Designing a nanobody against a Sphingomonas short chain dehydrogenase-like protein

The chemical problem at this site is to cover greasy side chains and pair up strand backbone while accommodating the acids and arginines around them. The surface combines a strand, a loop and a helix from a Sphingomonas protein containing a short chain dehydrogenase-like domain. All structures and binding changes here come from computation, and none has been measured.

Target sequence: MRLILSERDDIAACVRDARARLGTDDSLVVVIRESSDSLFAARARALIAPLAIEAAPLTRINAVLSHNGARAADVEAAISYLETALSTTGQIVEIR

Starting nanobody: QVQLVESGGGLVQPGGSLRLSCAASGFTLSKYYVGWFRQDPGKEREFVAALFWSSGTTAYADSVKGRFTISRDNAKNTLYLQMNNPKPEDTAVYYCARDSDVLSIRDPEGYGYWGQGTQVTVSS

Numbering runs sequentially along each chain, without antibody insertion codes. Mutations are always in the binder, and each trial builds on, and is compared with, the best design so far.

1. Ser55→Asn and Thr57→Asn both go into CDR2. The starting design has no reliable docked position, so the old residues have no contacts to describe. The pair seems to help predicted binding greatly, and both are kept. Neither asparagine holds a steady target contact, so the contacts do not explain the gain, and neither mutation can be credited alone.

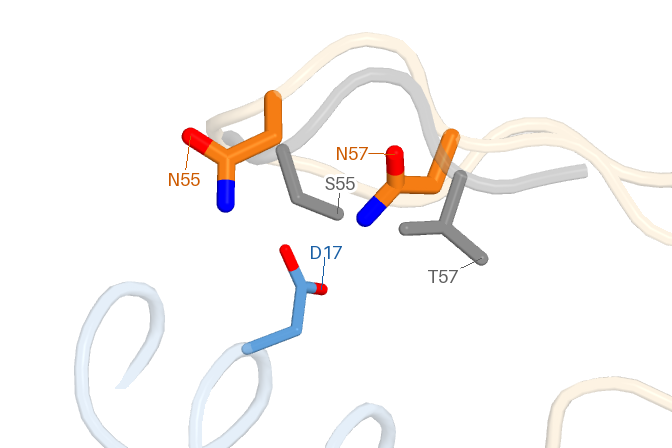
Ser55→Asn and Thr57→Asn near target Asp17, with old side chains gray, new ones orange and target residues blue. In every panel, a dashed line is a polar contact in that particular model; some don't hold up in repeat predictions, and the text doesn't count them.

2. Tyr33→Ser in CDR1 comes with Asp107→Glu in CDR3. Tyr33 hydrogen-bonds to target Asp17 and the Ala18 backbone and rests against Asp17 and Arg21, while Asp107 forms a salt bridge with target Arg33. Much predicted affinity is lost, and the binder no longer docks convincingly. Serine lacks tyrosine's reach, a plausible cause, but the longer acid could also contribute.

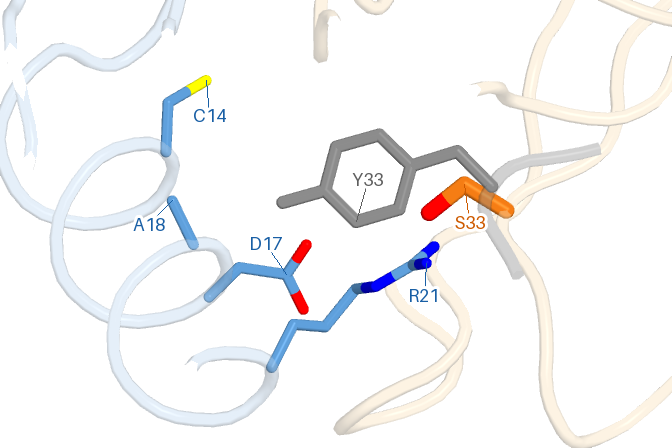
Tyr33→Ser with target Cys14, Asp17, Ala18 and Arg21.

3. Ser54→Arg changes a CDR2 residue that hydrogen-bonds to target Asp17 through both backbone and side chain. This yields a far looser binder in the model, with no dependable pose. Arginine looks like a natural partner for aspartate, but it probably cannot reproduce the close geometry of a short hydroxyl side chain.

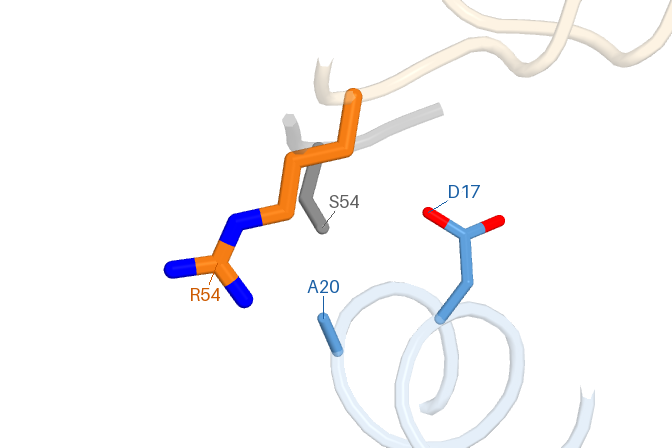
Ser54→Arg with target Asp17 and Ala20.

4. Val102→Tyr replaces a CDR3 residue lying against target Ile4. It appears to help computed binding and is carried forward. The tyrosine covers target Arg2 as well as Ile4 and hydrogen-bonds to Arg2 and Glu76. Binder Asp107 also reaches target Ile4, although Tyr33 loses its packing on target Asp17, and Ile105 on target Cys14. A ring with a polar tip likely suits this partly greasy, partly charged patch.

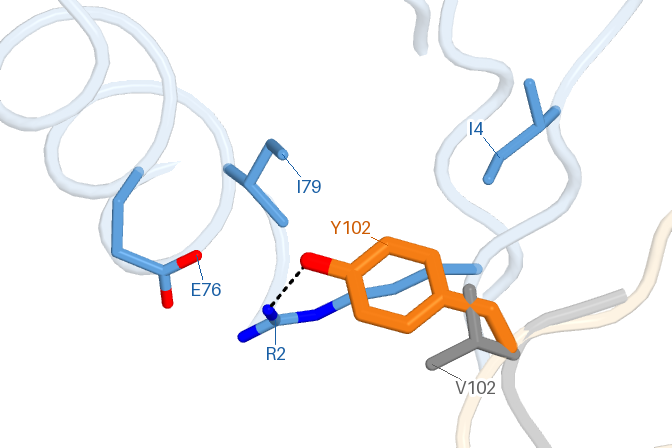
Val102→Tyr with target Arg2, Ile4, Glu76 and Ile79.

5. Leu103→Phe alters a CDR3 residue nestled among target Met1, Leu3, Ala18 and Arg21, its backbone hydrogen-bonded to those of target Arg2 and Ile4. Predicted affinity falls, so leucine stays. Phenylalanine keeps the backbone pairing and touches Met1 and Arg21 but loses Leu3 and Ala18, while binder Ile105 regains target Cys14. The flat ring probably fits poorly between strand and helix.

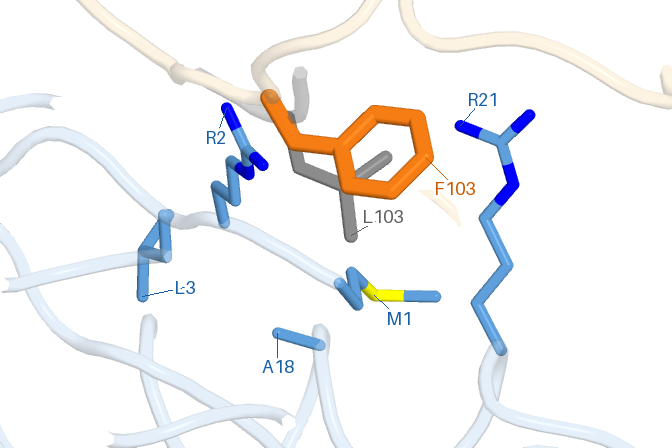
Leu103→Phe with target Met1, Arg2, Leu3, Ala18 and Arg21.

6. Leu103→Ile gives the same leucine, seated between target strand and helix, a different branching pattern. The result is a tighter predicted binder and becomes the best design so far. Isoleucine retains the backbone pairing and target Met1, Leu3 and Ala18, though not Arg21. Binder Tyr102 now reaches target Ile79, and Ser104 touches target Ile4 and hydrogen-bonds to its backbone. Beta-branched residues favor extended backbones, which may steady this stretch of CDR3.

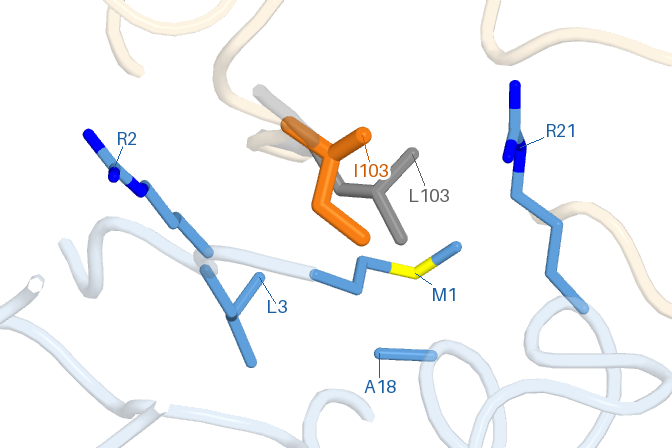
Leu103→Ile with target Met1, Arg2, Leu3, Ala18 and Arg21.

7. Tyr33→Asp removes the CDR1 ring that leans on target Arg21 and hydrogen-bonds to target Asp17 and the Ala18 backbone. It seems to hurt predicted binding badly, leaving no trustworthy pose. As with serine in trial 2, the ring and its long reach are gone, which is likely the shared problem. Aspartate may also repel Asp17.

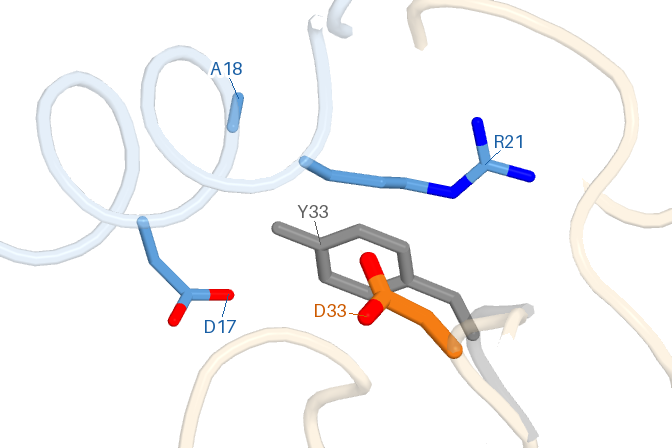
Tyr33→Asp, laid onto the earlier design's pose, with target Asp17, Ala18 and Arg21.

8. Arg106→Trp replaces a CDR3 arginine that lies along target Arg8 and forms a salt bridge with target Asp9. Modelled affinity drops sharply. Tryptophan touches target Ser6 and Arg8 and hydrogen-bonds to Asp9, but the charge pair disappears. So do binder Asp62's salt bridge to target Arg8, Trp53's backbone hydrogen bond to target Asp17 and Tyr102's contact with target Ile79. A rigid, neutral ring apparently substitutes poorly for a flexible cation here.

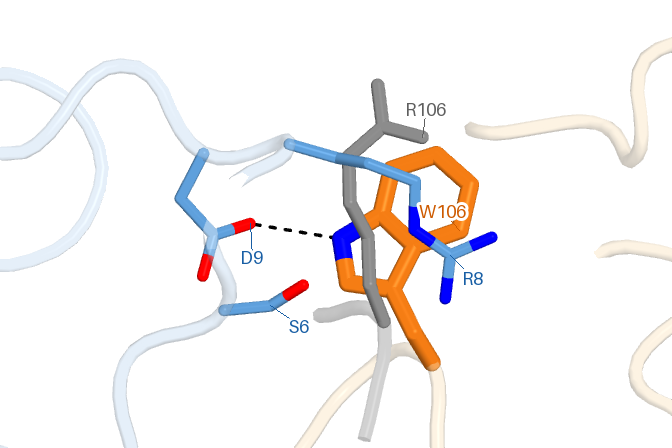
Arg106→Trp with target Ser6, Arg8 and Asp9.

9. Tyr32→Arg changes a CDR1 residue that only grazes target Arg21. The model gives a tighter binder, and the mutation is kept. The new arginine lies against Arg21 despite their like charges, and the pose shifts. Binder Phe52 gains target Ala20, Asn55 hydrogen-bonds to target Asp17, and Lys31 trades its backbone hydrogen bond to Arg21 for packing. Tyr33 lets go of target Ala18 and Arg21. The benefit may come from this reseating as a whole.

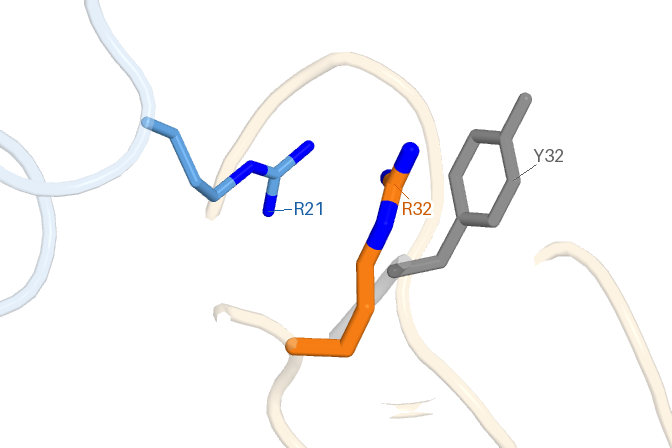
Tyr32→Arg with target Arg21.

10. Ile105→His and Arg106→Glu change neighbors in CDR3. Ile105 touches target Cys14, while Arg106 pairs with target Asp9, lies against target Arg8 and hydrogen-bonds to its backbone. Together they appear very harmful to predicted binding, and no reliable pose remains. Glutamate would face Asp9 with the same charge, and histidine makes a greasy contact more polar. Either could be responsible.

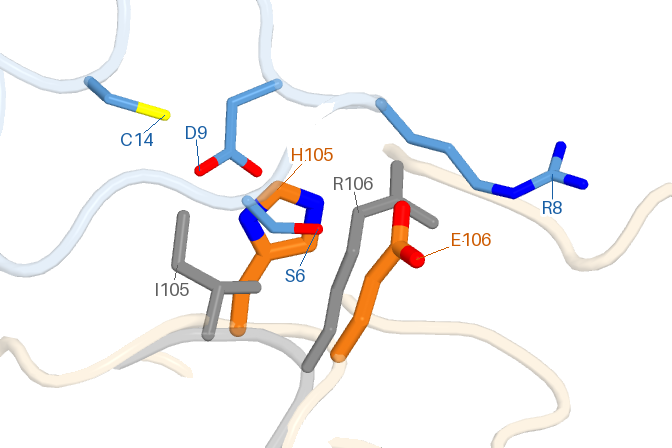
Ile105→His and Arg106→Glu with target Ser6, Arg8, Asp9 and Cys14.

11. Phe52→Arg in CDR2 is paired with Tyr102→Phe in CDR3. Phe52 covers target Asp17 and Ala20, and Tyr102 now simply rests on target Arg2 and Ile4. Computed affinity is greatly reduced, with no settled docking. Swapping a ring for a charge is the more drastic change, but the missing tyrosine hydroxyl cannot be ruled out.

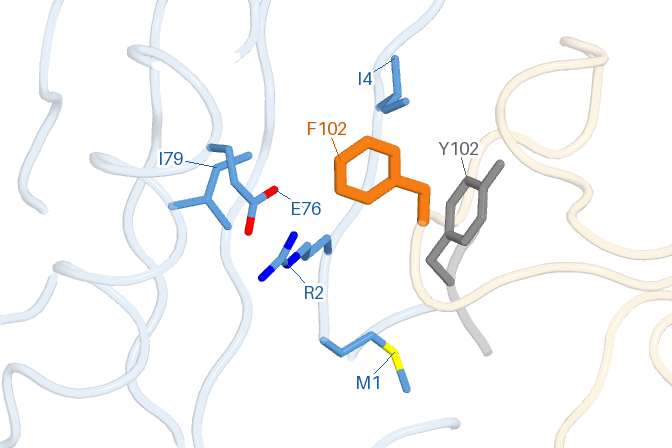
Tyr102→Phe with target Met1, Arg2, Ile4, Glu76 and Ile79.

12. Ile103→Leu restores the original CDR3 residue where isoleucine now contacts target Met1, Leu3, Ala18 and Arg21 and pairs with the strand backbone. This yields a looser predicted binder, so isoleucine stays. Leucine makes the same contacts, which therefore do not explain the difference. The result agrees with trial 6 and suggests a preference in shape or backbone conformation.

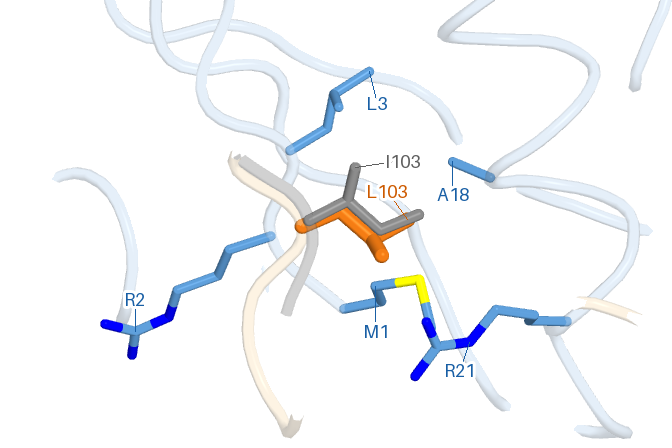
Ile103→Leu with target Met1, Arg2, Leu3, Ala18 and Arg21.

13. Asp101→Arg reverses the charge of a CDR3 residue that just brushes target Met1 and Arg21. It seems to hurt computed binding. The arginine is equally peripheral, so direct contacts offer no explanation. More positive charge near target Arg21 could be unwelcome, though trial 9 shows this is no general rule.

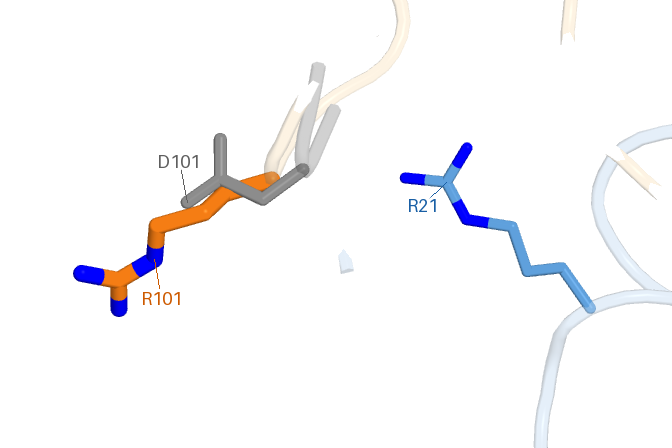
Asp101→Arg with target Arg21.

14. Lys31→Met takes the charge off a CDR1 side chain resting against target Arg21. A great deal of predicted affinity is lost, along with any convincing pose. Methionine should be able to pack similarly, so that contact alone does not account for the drop. Lysine's charged tip may matter indirectly.

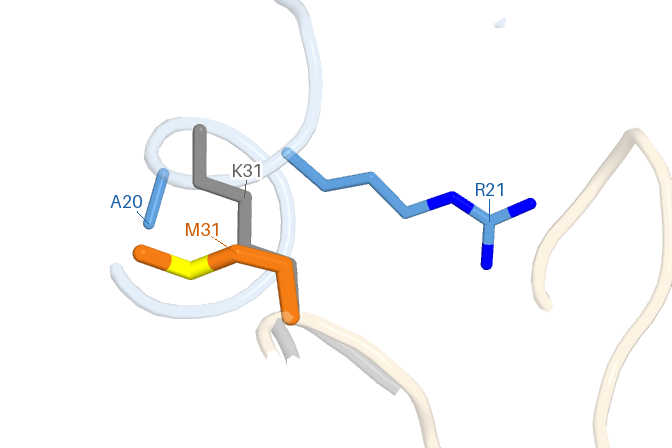
Lys31→Met with target Ala20 and Arg21.

15. Ser104→Val enlarges a small CDR3 residue touching target Ile4. The outcome is a much looser binder in the model. Valine still touches Ile4, but binder Tyr33 loses its packing on target Asp17, and Phe52 on target Ala20. Extra bulk or the missing hydroxyl may disturb how the binder sits against the helix.

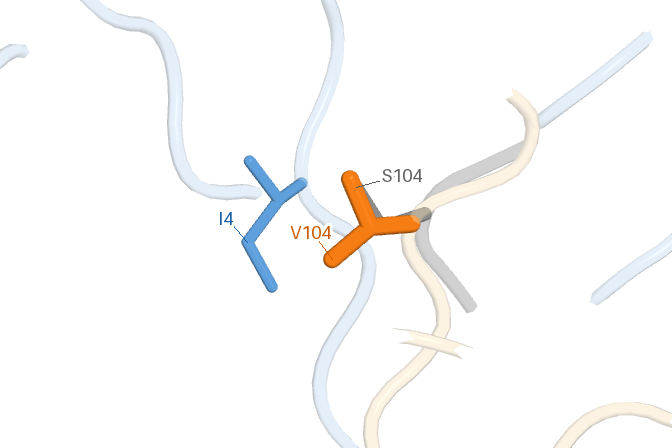
Ser104→Val with target Ile4.

16. Phe52→Tyr adds a hydroxyl to the CDR2 ring covering target Asp17 and Ala20. It appears to hurt predicted binding severely. Tyrosine stays on Asp17 and hydrogen-bonds to its backbone, and binder Lys31 regains its backbone hydrogen bond to target Arg21. However, the Ala20 contact goes, as does binder Tyr33's packing on Asp17. Nonpolar fit seems worth more here than added hydrogen bonds.

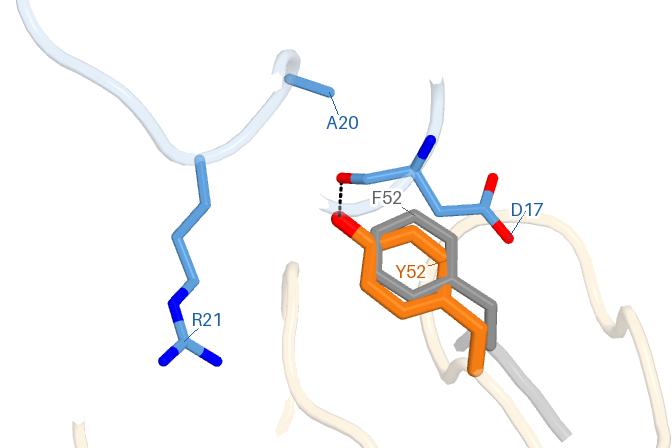
Phe52→Tyr with target Asp17, Ala20 and Arg21.

17. Ser104→Arg puts a long, charged side chain in place of the CDR3 serine beside target Ile4. Modelled affinity falls steeply. The Ile4 contact survives and binder Asp62 gains packing on target Arg8, so the contacts do not explain the loss. Since valine also fares badly, this position probably needs serine's small size or its hydroxyl.

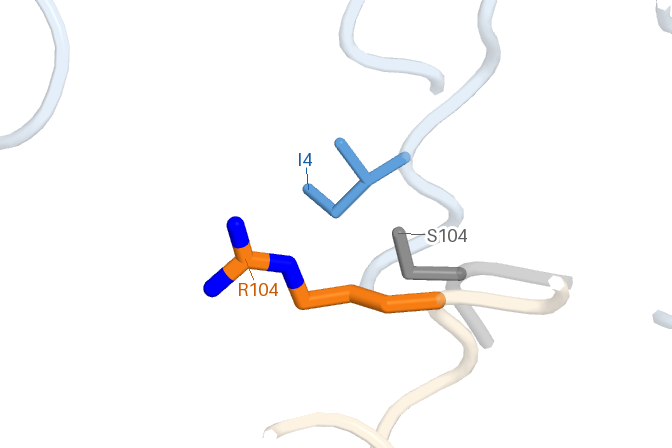
Ser104→Arg with target Ile4.

18. Ser100→Glu and Arg106→Ala both fall in CDR3. The Ser100 backbone hydrogen-bonds to target Arg21, and Arg106 engages target Arg8 and Asp9. The pair yields a far looser predicted binder that no longer docks reliably. Losing the Asp9 salt bridge is a likely contributor, as in the other Arg106 variants, but the glutamate's share is unknown.

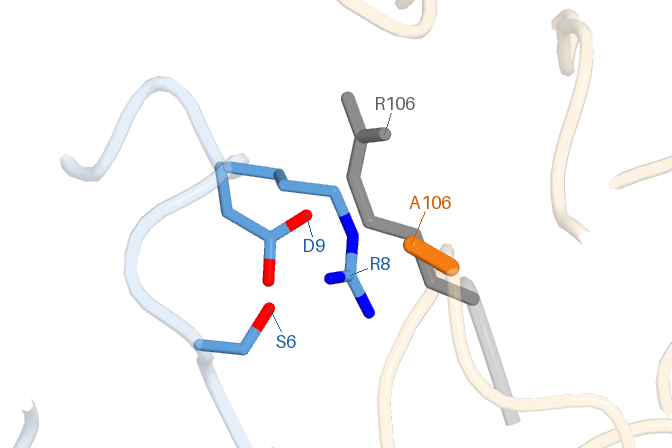
Arg106→Ala with target Ser6, Arg8 and Asp9.

The best design overall is the one from trial 9, carrying Tyr32→Arg, Ser55→Asn, Thr57→Asn, Val102→Tyr and Leu103→Ile. It is predicted to bind far better than the start, with a confidently modelled interface.

Final sequence: QVQLVESGGGLVQPGGSLRLSCAASGFTLSKRYVGWFRQDPGKEREFVAALFWSNGNTAYADSVKGRFTISRDNAKNTLYLQMNNPKPEDTAVYYCARDSDYISIRDPEGYGYWGQGTQVTVSS

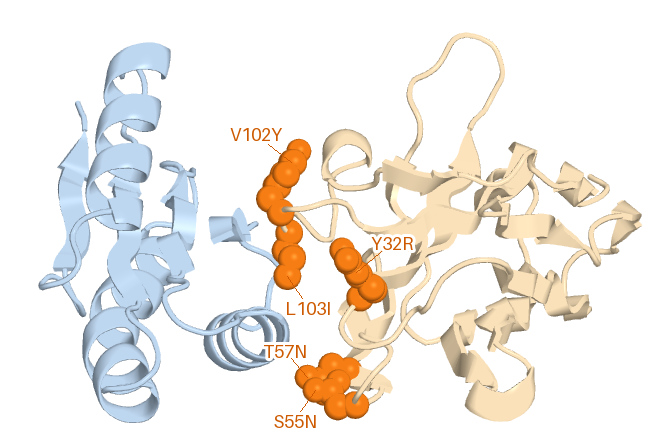
The final complex, with the target pale blue, the binder pale orange and side chains that differ from the start as orange spheres.

Along the target strand, the predictions favor a CDR3 that pairs backbones with target Arg2 and Ile4. Binder position 103 does best with isoleucine between strand and helix, flanked by tyrosine at 102 and a small serine at 104. At the target loop, they favor binder Arg106 opposite Asp9, with framework Asp62 opposite target Arg8.

On the helix, target Asp17 takes hydrogen bonds from binder Tyr33, Asn55 and Asn57, while binder Phe52 covers target Ala20 and Ile105 touches target Cys14. Target Arg21 forms a salt bridge with binder Asp99 and a hydrogen bond with the Ser100 backbone, with Lys31 and Arg32 packed alongside.

The predictions disfavor a ring at binder position 103, larger residues at 54 or 104, a polar tip at 52, and giving up Lys31, Tyr33, Asp101 or Arg106. They reward fit more consistently than added hydrogen bonds or simple charge matching.